Side-chain substitutions in a minibinder against a Nudix hydrolase domain-containing protein

We start with a helical minibinder of 94 residues, modelled against a Nudix hydrolase domain-containing protein. It rests on the target mainly through its third and fourth helices and the loops that follow them.

The target sequence: MRAICSSCGRVHYENPKMVVGCLVEHDNKVLLCRRKIEPAYGLWTLPAGYLEVGESAADGASRETLEEACADVEIVSPFAQLDIPLIGQSYIIFRARLKTPNFSPGSESLECALFALDDIPFDSLAFSSIIVTLRMVFTPPCSPCLPHICSCHL

The starting design: GDEEILEELKEMIKKGEHEEVLRILIRLFEKNRNNPEMKRKIKQMFKELASVSLNMEGGGLSPKKLAKFRKIMVNSDDSEAVEKLIEEMIAEFQ

Computed backbone of the complex, before any changes:
């Protein structure tokens, strides 16, 4: 979609937004952040946010994780891509691990915690993309010869 | 027809008119219970509504309806589970 400024004639593009984030694993647990902002105040999510111009998707995922959970992570591999075309969003989630066992809530988080897989609070997850991503953690890899990369149109 | 109504619902979802969309989808599901092709399309639209509603503050849906939508998303690959959840919504919210 394009918009033309009536005063100067510039063309403005309305492009979809990429959301990048991390499934951060440590000691067979996953790191979740409880949101301090709207939408979904008080609900749990993965550390994630909009990709910025000038960074790779993996670098953006690391940056958002540092900002939201004060967690320094190593990106391991792509994990999932999830599309929500009706609101112009695509999610790229990377599998990552904590370099050290340190994390704390950033300014947009009420709290951050490691959850055992059986303890993931599905009834209190913030977004459809995060619900589907965390459900995929219970799905075994499709093939040892092919990377497990899930792509879903939500 | 009913297929054209489904396409119009996509614009209503984008505008945040999620309560109205839910009401329409419930009526369409009740009308088409014995039409498997239409039921599949309506179930897909329920999943799309649930997905967007959980990502948007402006939908206006009650916490009980959003809780049901979370269950729909958890079970989104299981068509029988989604249908059961829709029937529960019809019973609870009509």
């Amino acid at each position: 979609m394009r918009a033309i400024c009536s005063s100067c004639g510039r063309v403005h593009y309305e492009n979809p937004k990429m959301v990048v984030g991390c499934l951060v694993e440590h000691d067979n647990k996953v790191l979740l952040c409880r949101r301090k902002i709207e939408p979904a105040y008080g609900l749990w999510t993965l550390p994630a946010g909009y990709l910025e111009v000038g960074e790779s998707a993996a670098d953006g995922a690391s940056r958002e994780t540092l900002e939201e959970a004060c967690a320094d992570v190593e990106i391991v591999s792509p994990f999932a891509q999830l599309d929500i075309p009706l609101i112009g969003q695509s999610y790229i989630i990377f599998r990552a691990r904590l370099k050290t066992p340190n994390f704390s809530p950033g300014s947009e988080s009420l709290e951050c915690a490691l959850f055992a897989l059986d303890d993931i609070p599905f009834d209190s997850l913030a977004f459809s993309s995060i619900i589907v991503t965390l459900r995929m953690v219970f799905t075994p890899p499709c093939s040892p010869c092919l990377p497990h990369i899930c792509s879903c149109h939500l | 027809g009913d297929e054209e109504i489904l396409e119009e619902l996509k614009e209503m979802i984008k505008k945040g008119e999620h309560e109205e969309v839910l009401r329409i989808l419930i009526r369409l599901f009740e009308k088409n219970r014995n039409n498997p092709e239409m039921k599949r399309k309506i179930k897909q639209m329920f999943k799309e509504l649930a997905s967007v509603s959980l990502n948007m503050e402006g939908g206006g849906l009650s916490p009980k309806k959003l809780a049901k939508f979370r269950k729909i998303m958890v079970n989104s690959d299981d068509s029988e589970a989604v249908e059961k959840l829709i029937e529960e919504m019809i019973a609870e919210f009509q």

On binder helix 3, S51 and N55 hydrogen-bond to target S128, while V52 lies against target L86 and I87. Helix 4 covers target I131, and binder D77 pairs with target R135. All the structures and binding effects here come from computation, and experiments would be needed to confirm them. Each variant is built on the best design so far and compared with it.

We begin with L54F, at a helix 3 leucine that leans on target S128. The variant is predicted to bind far more weakly. It yields no reliable bound structure, perhaps because a rigid ring cannot fit so near the target helix. We keep the leucine.

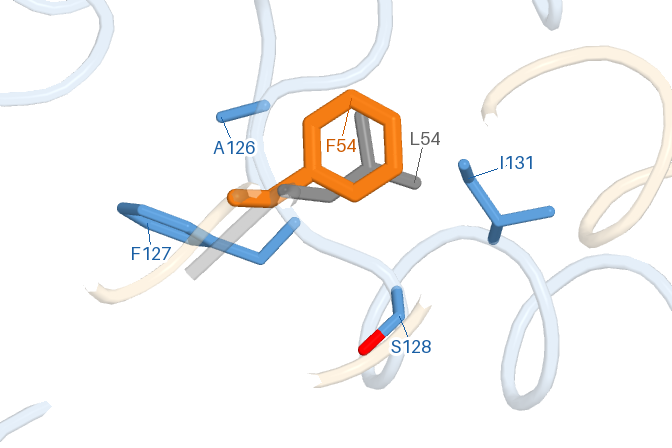
L54F near target A126, F127, S128 and I131, with the old side chain gray, the new one orange and target residues blue. Here and below, any dashes link polar atoms that lie close in one sampled model; only those that persist from model to model count as bonds in the text.

E48L replaces a helix 3 glutamate that only grazes target L86 and L154. Predicted affinity increases, and L48 is carried forward. It packs against both leucines, which probably suit a nonpolar neighbour better than a charged one. Binder N55 also gains contact with target I84 and a hydrogen bond to S129.

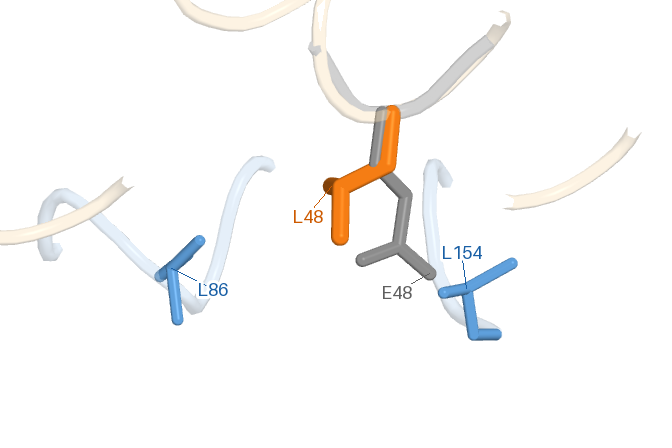
E48L beside target L86 and L154.

Next comes M73G/S76L. In the starting model, M73 on helix 4 covers target S128 and I131, and both its backbone and the loop residue S76 hydrogen-bond to target R135. The pair is predicted to weaken binding greatly and is dropped. No dependable pose emerges. Glycine could cost both packing and helix stability, but we cannot separate the two substitutions.

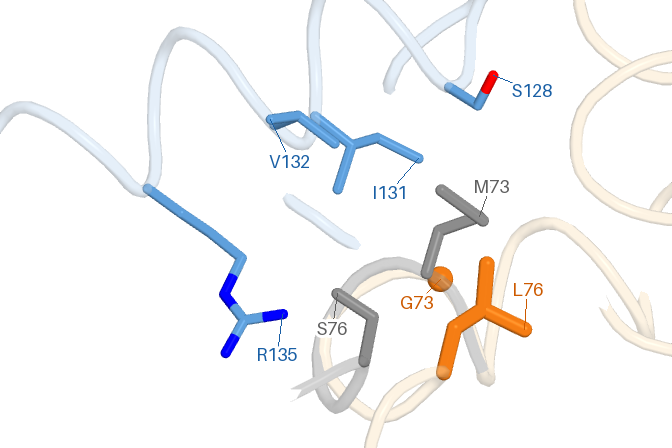
M73G/S76L with target S128, I131, V132 and R135.

S51L/N55Q changes two helix 3 residues that hydrogen-bond to target S128, with N55 also bonding to Y91 and S129 and touching I84. This variant is predicted to bind more tightly and becomes the best design so far. L51 keeps its backbone bond to S128 and packs against I84 and S128. Q55 gives up Y91, bonds to Q89, S129 and the backbone of S128 and S129, and lies against I84 and I87. The backbone of binder A50 now bonds to S128 too, though some packing is lost elsewhere. The larger side chains may together bridge the target's strands and helix better, but neither can be credited alone.

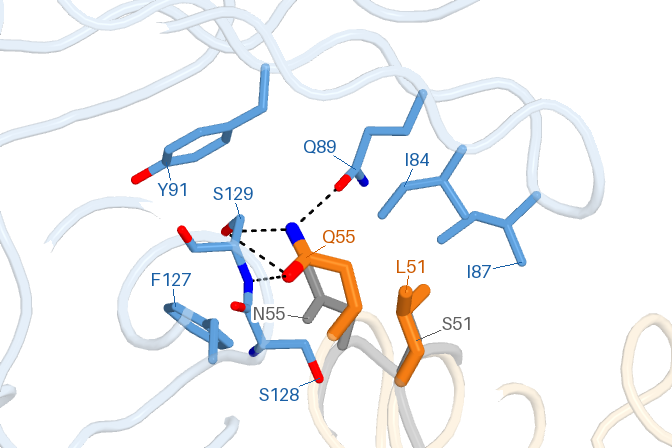
S51L/N55Q among target I84, I87, Q89, Y91, S128 and S129.

M56E puts a charge in the loop after helix 3, where methionine touches target I87. The substitution is predicted to be harmless, with no clear gain, so M56 stays. Glutamate still contacts I87, presumably through the nonpolar stem of its side chain.

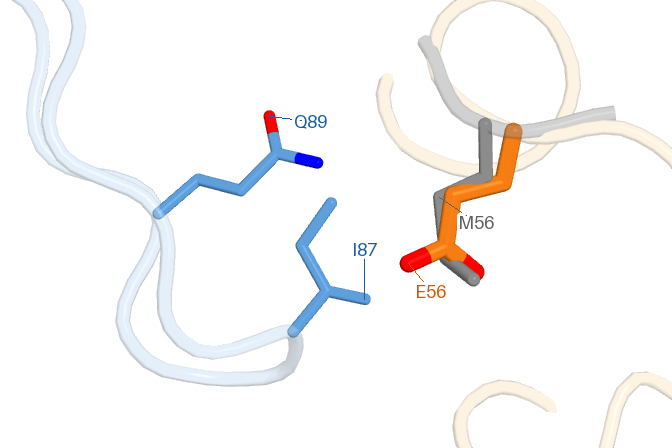
M56E near target I87 and Q89.

V52W alters the helix 3 valine that also rests on target I87. Predicted affinity decreases sharply, and valine is retained. The binder can no longer be placed with confidence, which suggests too little room for tryptophan.

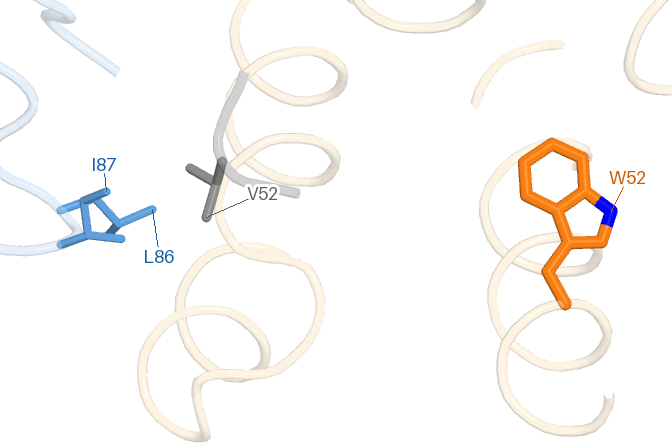
V52W laid onto the earlier design's pose, with target L86 and I87.

S76M changes a loop serine that by now has no stable contact with the target. It is predicted to strengthen binding, and we carry it forward. The methionine only brushes target V132, R135 and L154. Meanwhile L154 gains contact with binder L51 and loses it with binder K10 and Q44. A little extra nonpolar cover may help, but these contacts do not clearly explain the gain.

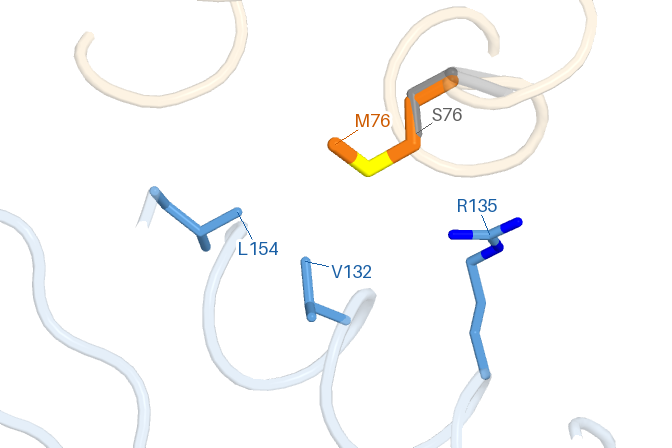
S76M with target V132, R135 and L154.

M73I puts a branched side chain where methionine meets target I131. The variant is predicted to bind more weakly, so M73 remains. Isoleucine still reaches I131, but target S128 trades its hydrogen bond with binder A50 for new ones with L54 and Q55. The shorter, stiffer side chain may be shifting how the binder sits.

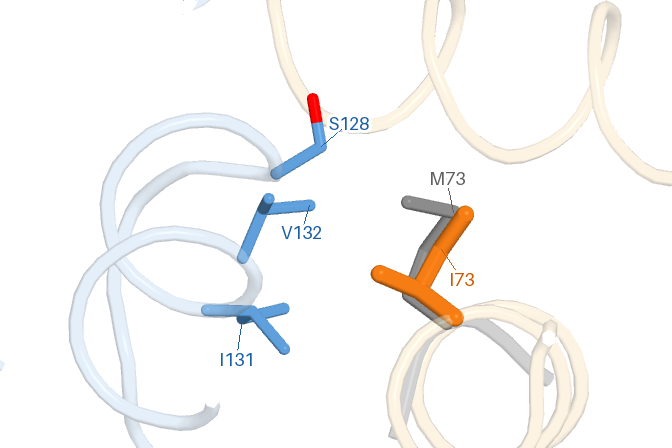
M73I beside target S128, I131 and V132.

A50K replaces the helix 3 alanine whose backbone bonds to target S128. This is predicted to be very harmful, and alanine stays. Lysine finds no lasting partner, and S128 again bonds to binder L54 and Q55. Because that shift also accompanies the milder loss with M73I, the contacts leave the size of this one unexplained.

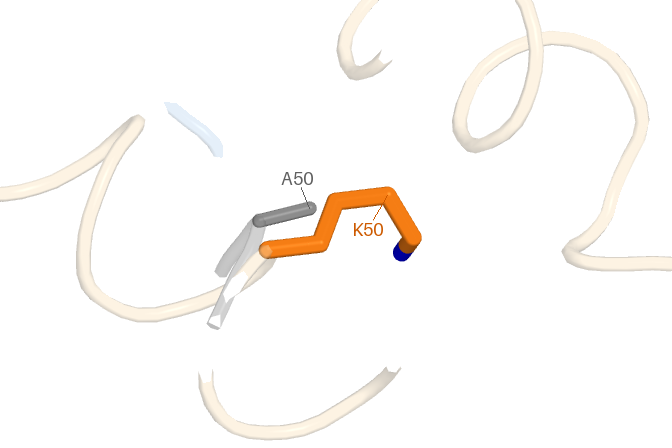
A50K, with no target residue close enough to be drawn.

R70D/M73L changes two helix 4 positions. R70 lies against target D123 and hydrogen-bonds to the backbone of L125, while M73 touches I131. Predicted affinity decreases, and neither substitution is kept. D70 loses the bond and hardly reaches the target, and L73 contacts S128 instead of I131. An aspartate near D123 may be repelled, although either substitution could be responsible.

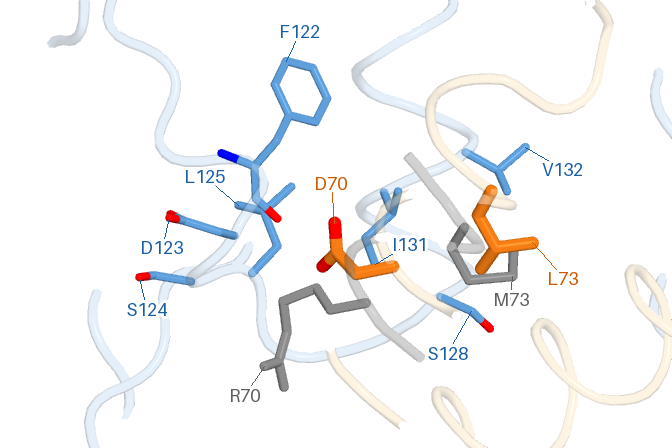
R70D/M73L with target F122, D123, L125, S128 and I131.

A50Q/M76Q puts glutamine in place of both the alanine bonded to target S128 and the methionine skimming V132, R135 and L154. The pair is predicted to weaken binding and is set aside. Q76 packs against R135, but Q50 makes no consistent contact, and binder L51 moves from target L154 to C152. A preference for a small residue at position 50 would fit both this and A50K, though its share here is unknown.

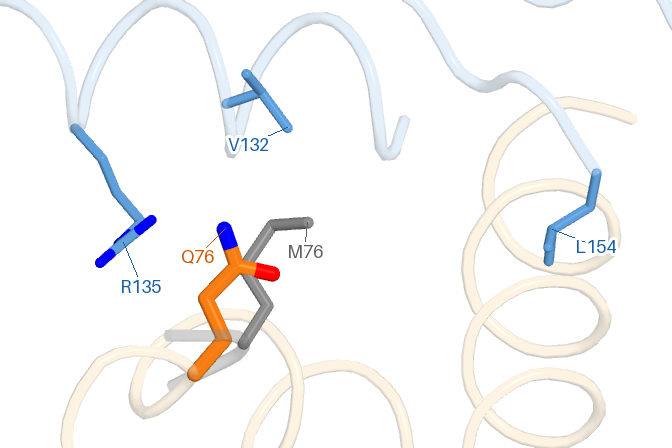
M76Q near target V132, R135 and L154.

V74E changes a helix 4 valine that touches target F122 and bonds through its backbone to R135. The variant is predicted to bind more weakly, so we keep V74. Glutamate preserves both contacts and adds packing against R135, but binder D77 loses its salt bridge to that arginine. The two acids may compete, and a charge beside F122 is probably unfavorable.

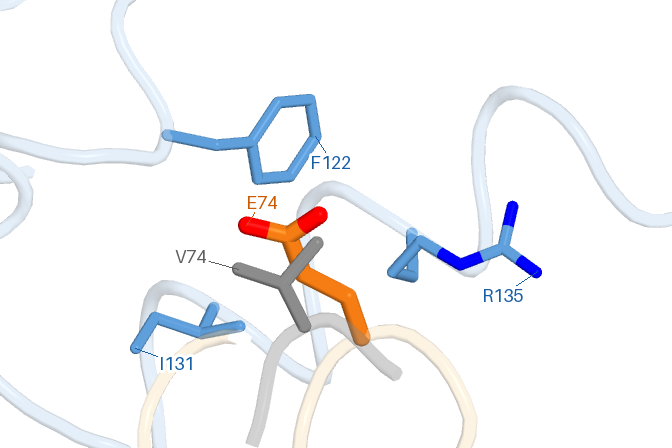
V74E with target F122, I131 and R135.

M76I returns to the loop methionine in light contact with target V132, R135 and L154. Predicted affinity is essentially unchanged, and M76 stays. Isoleucine merely grazes R135, so the exact shape of a nonpolar side chain may matter little here.

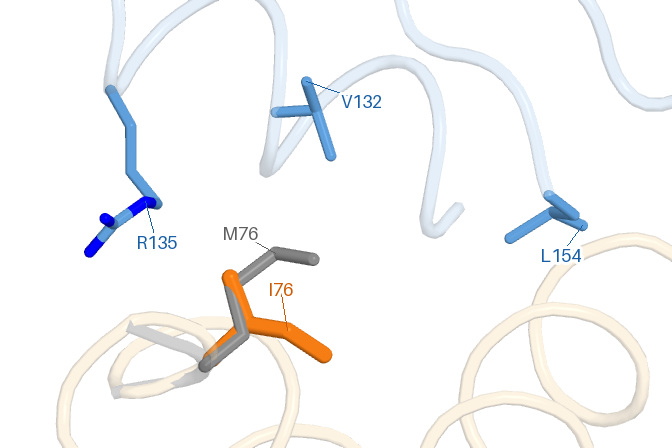
M76I beside target V132, R135 and L154.

M56W replaces the loop methionine lying on target I87. It is predicted to weaken binding severely and is not adopted. There is no trustworthy pose to inspect. Since glutamate is tolerated here, the likely difficulty is the bulk and rigidity of the rings.

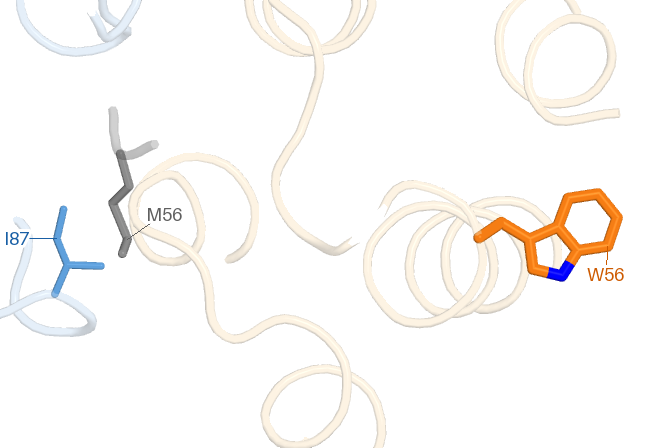
M56W laid onto the earlier design's pose, with target I87.

D77Y changes the loop aspartate that forms a salt bridge with target R135. The substitution is predicted to be harmful, and D77 is retained. Tyrosine settles against nothing on the target, and a regained contact between binder R70 and target I131 apparently cannot make up for the lost charge pair.

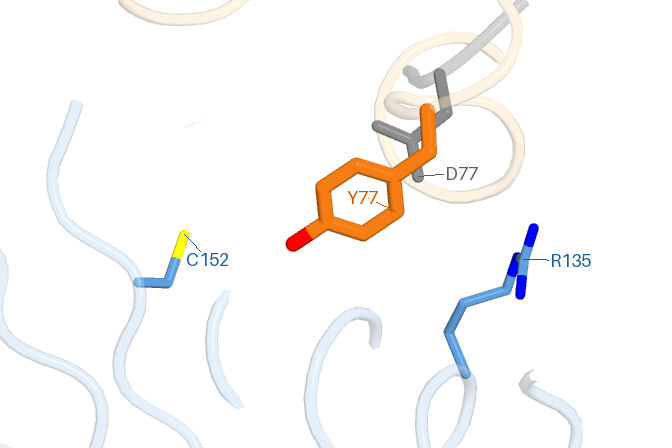
D77Y near target R135 and C152.

The best design overall is E48L/S51L/N55Q/S76M. It has a confidently modelled interface and is predicted to bind far more tightly than the starting design.

Its sequence: GDEEILEELKEMIKKGEHEEVLRILIRLFEKNRNNPEMKRKIKQMFKLLALVSLQMEGGGLSPKKLAKFRKIMVNMDDSEAVEKLIEEMIAEFQ

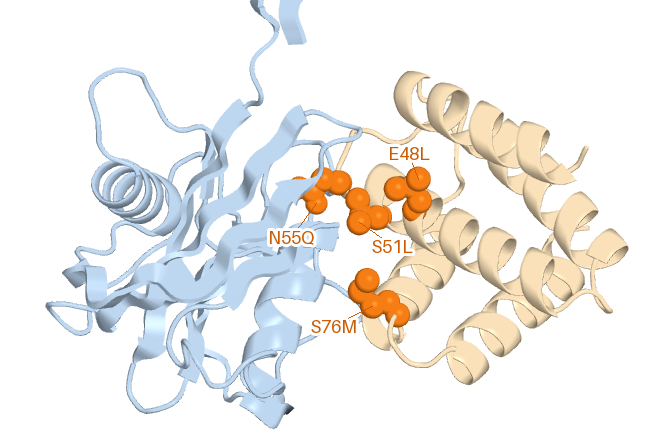
The final complex, with the target pale blue, the binder pale orange and the side chains of E48L/S51L/N55Q/S76M as orange spheres.

So what does this target want from a binder? The predictions favor aliphatic side chains over its I84, L86, I87 and L154, supplied by binder L48, L51 and a compact V52, with I13 and K14 of helix 1 also resting on L86. They favor hydrogen bonds around target S128 and S129, made by the backbone of binder positions 50 and 51 and by Q55, which is tested only together with L51.

Along helix 4 and the next loop, the preferred binder residues are R70 reaching the backbone of target L125, a flexible M73 on I131, a nonpolar V74 on F122 and an acidic D77 opposite R135. Binder position 76 does about equally well with methionine or isoleucine, and position 56 with methionine or glutamate.

The predictions argue most strongly against phenylalanine at binder position 54, tryptophan at 52 or 56, lysine at 50 and the M73G/S76L pair. They also disfavor isoleucine at 73, glutamate at 74, tyrosine at 77, and the pairs R70D/M73L and A50Q/M76Q.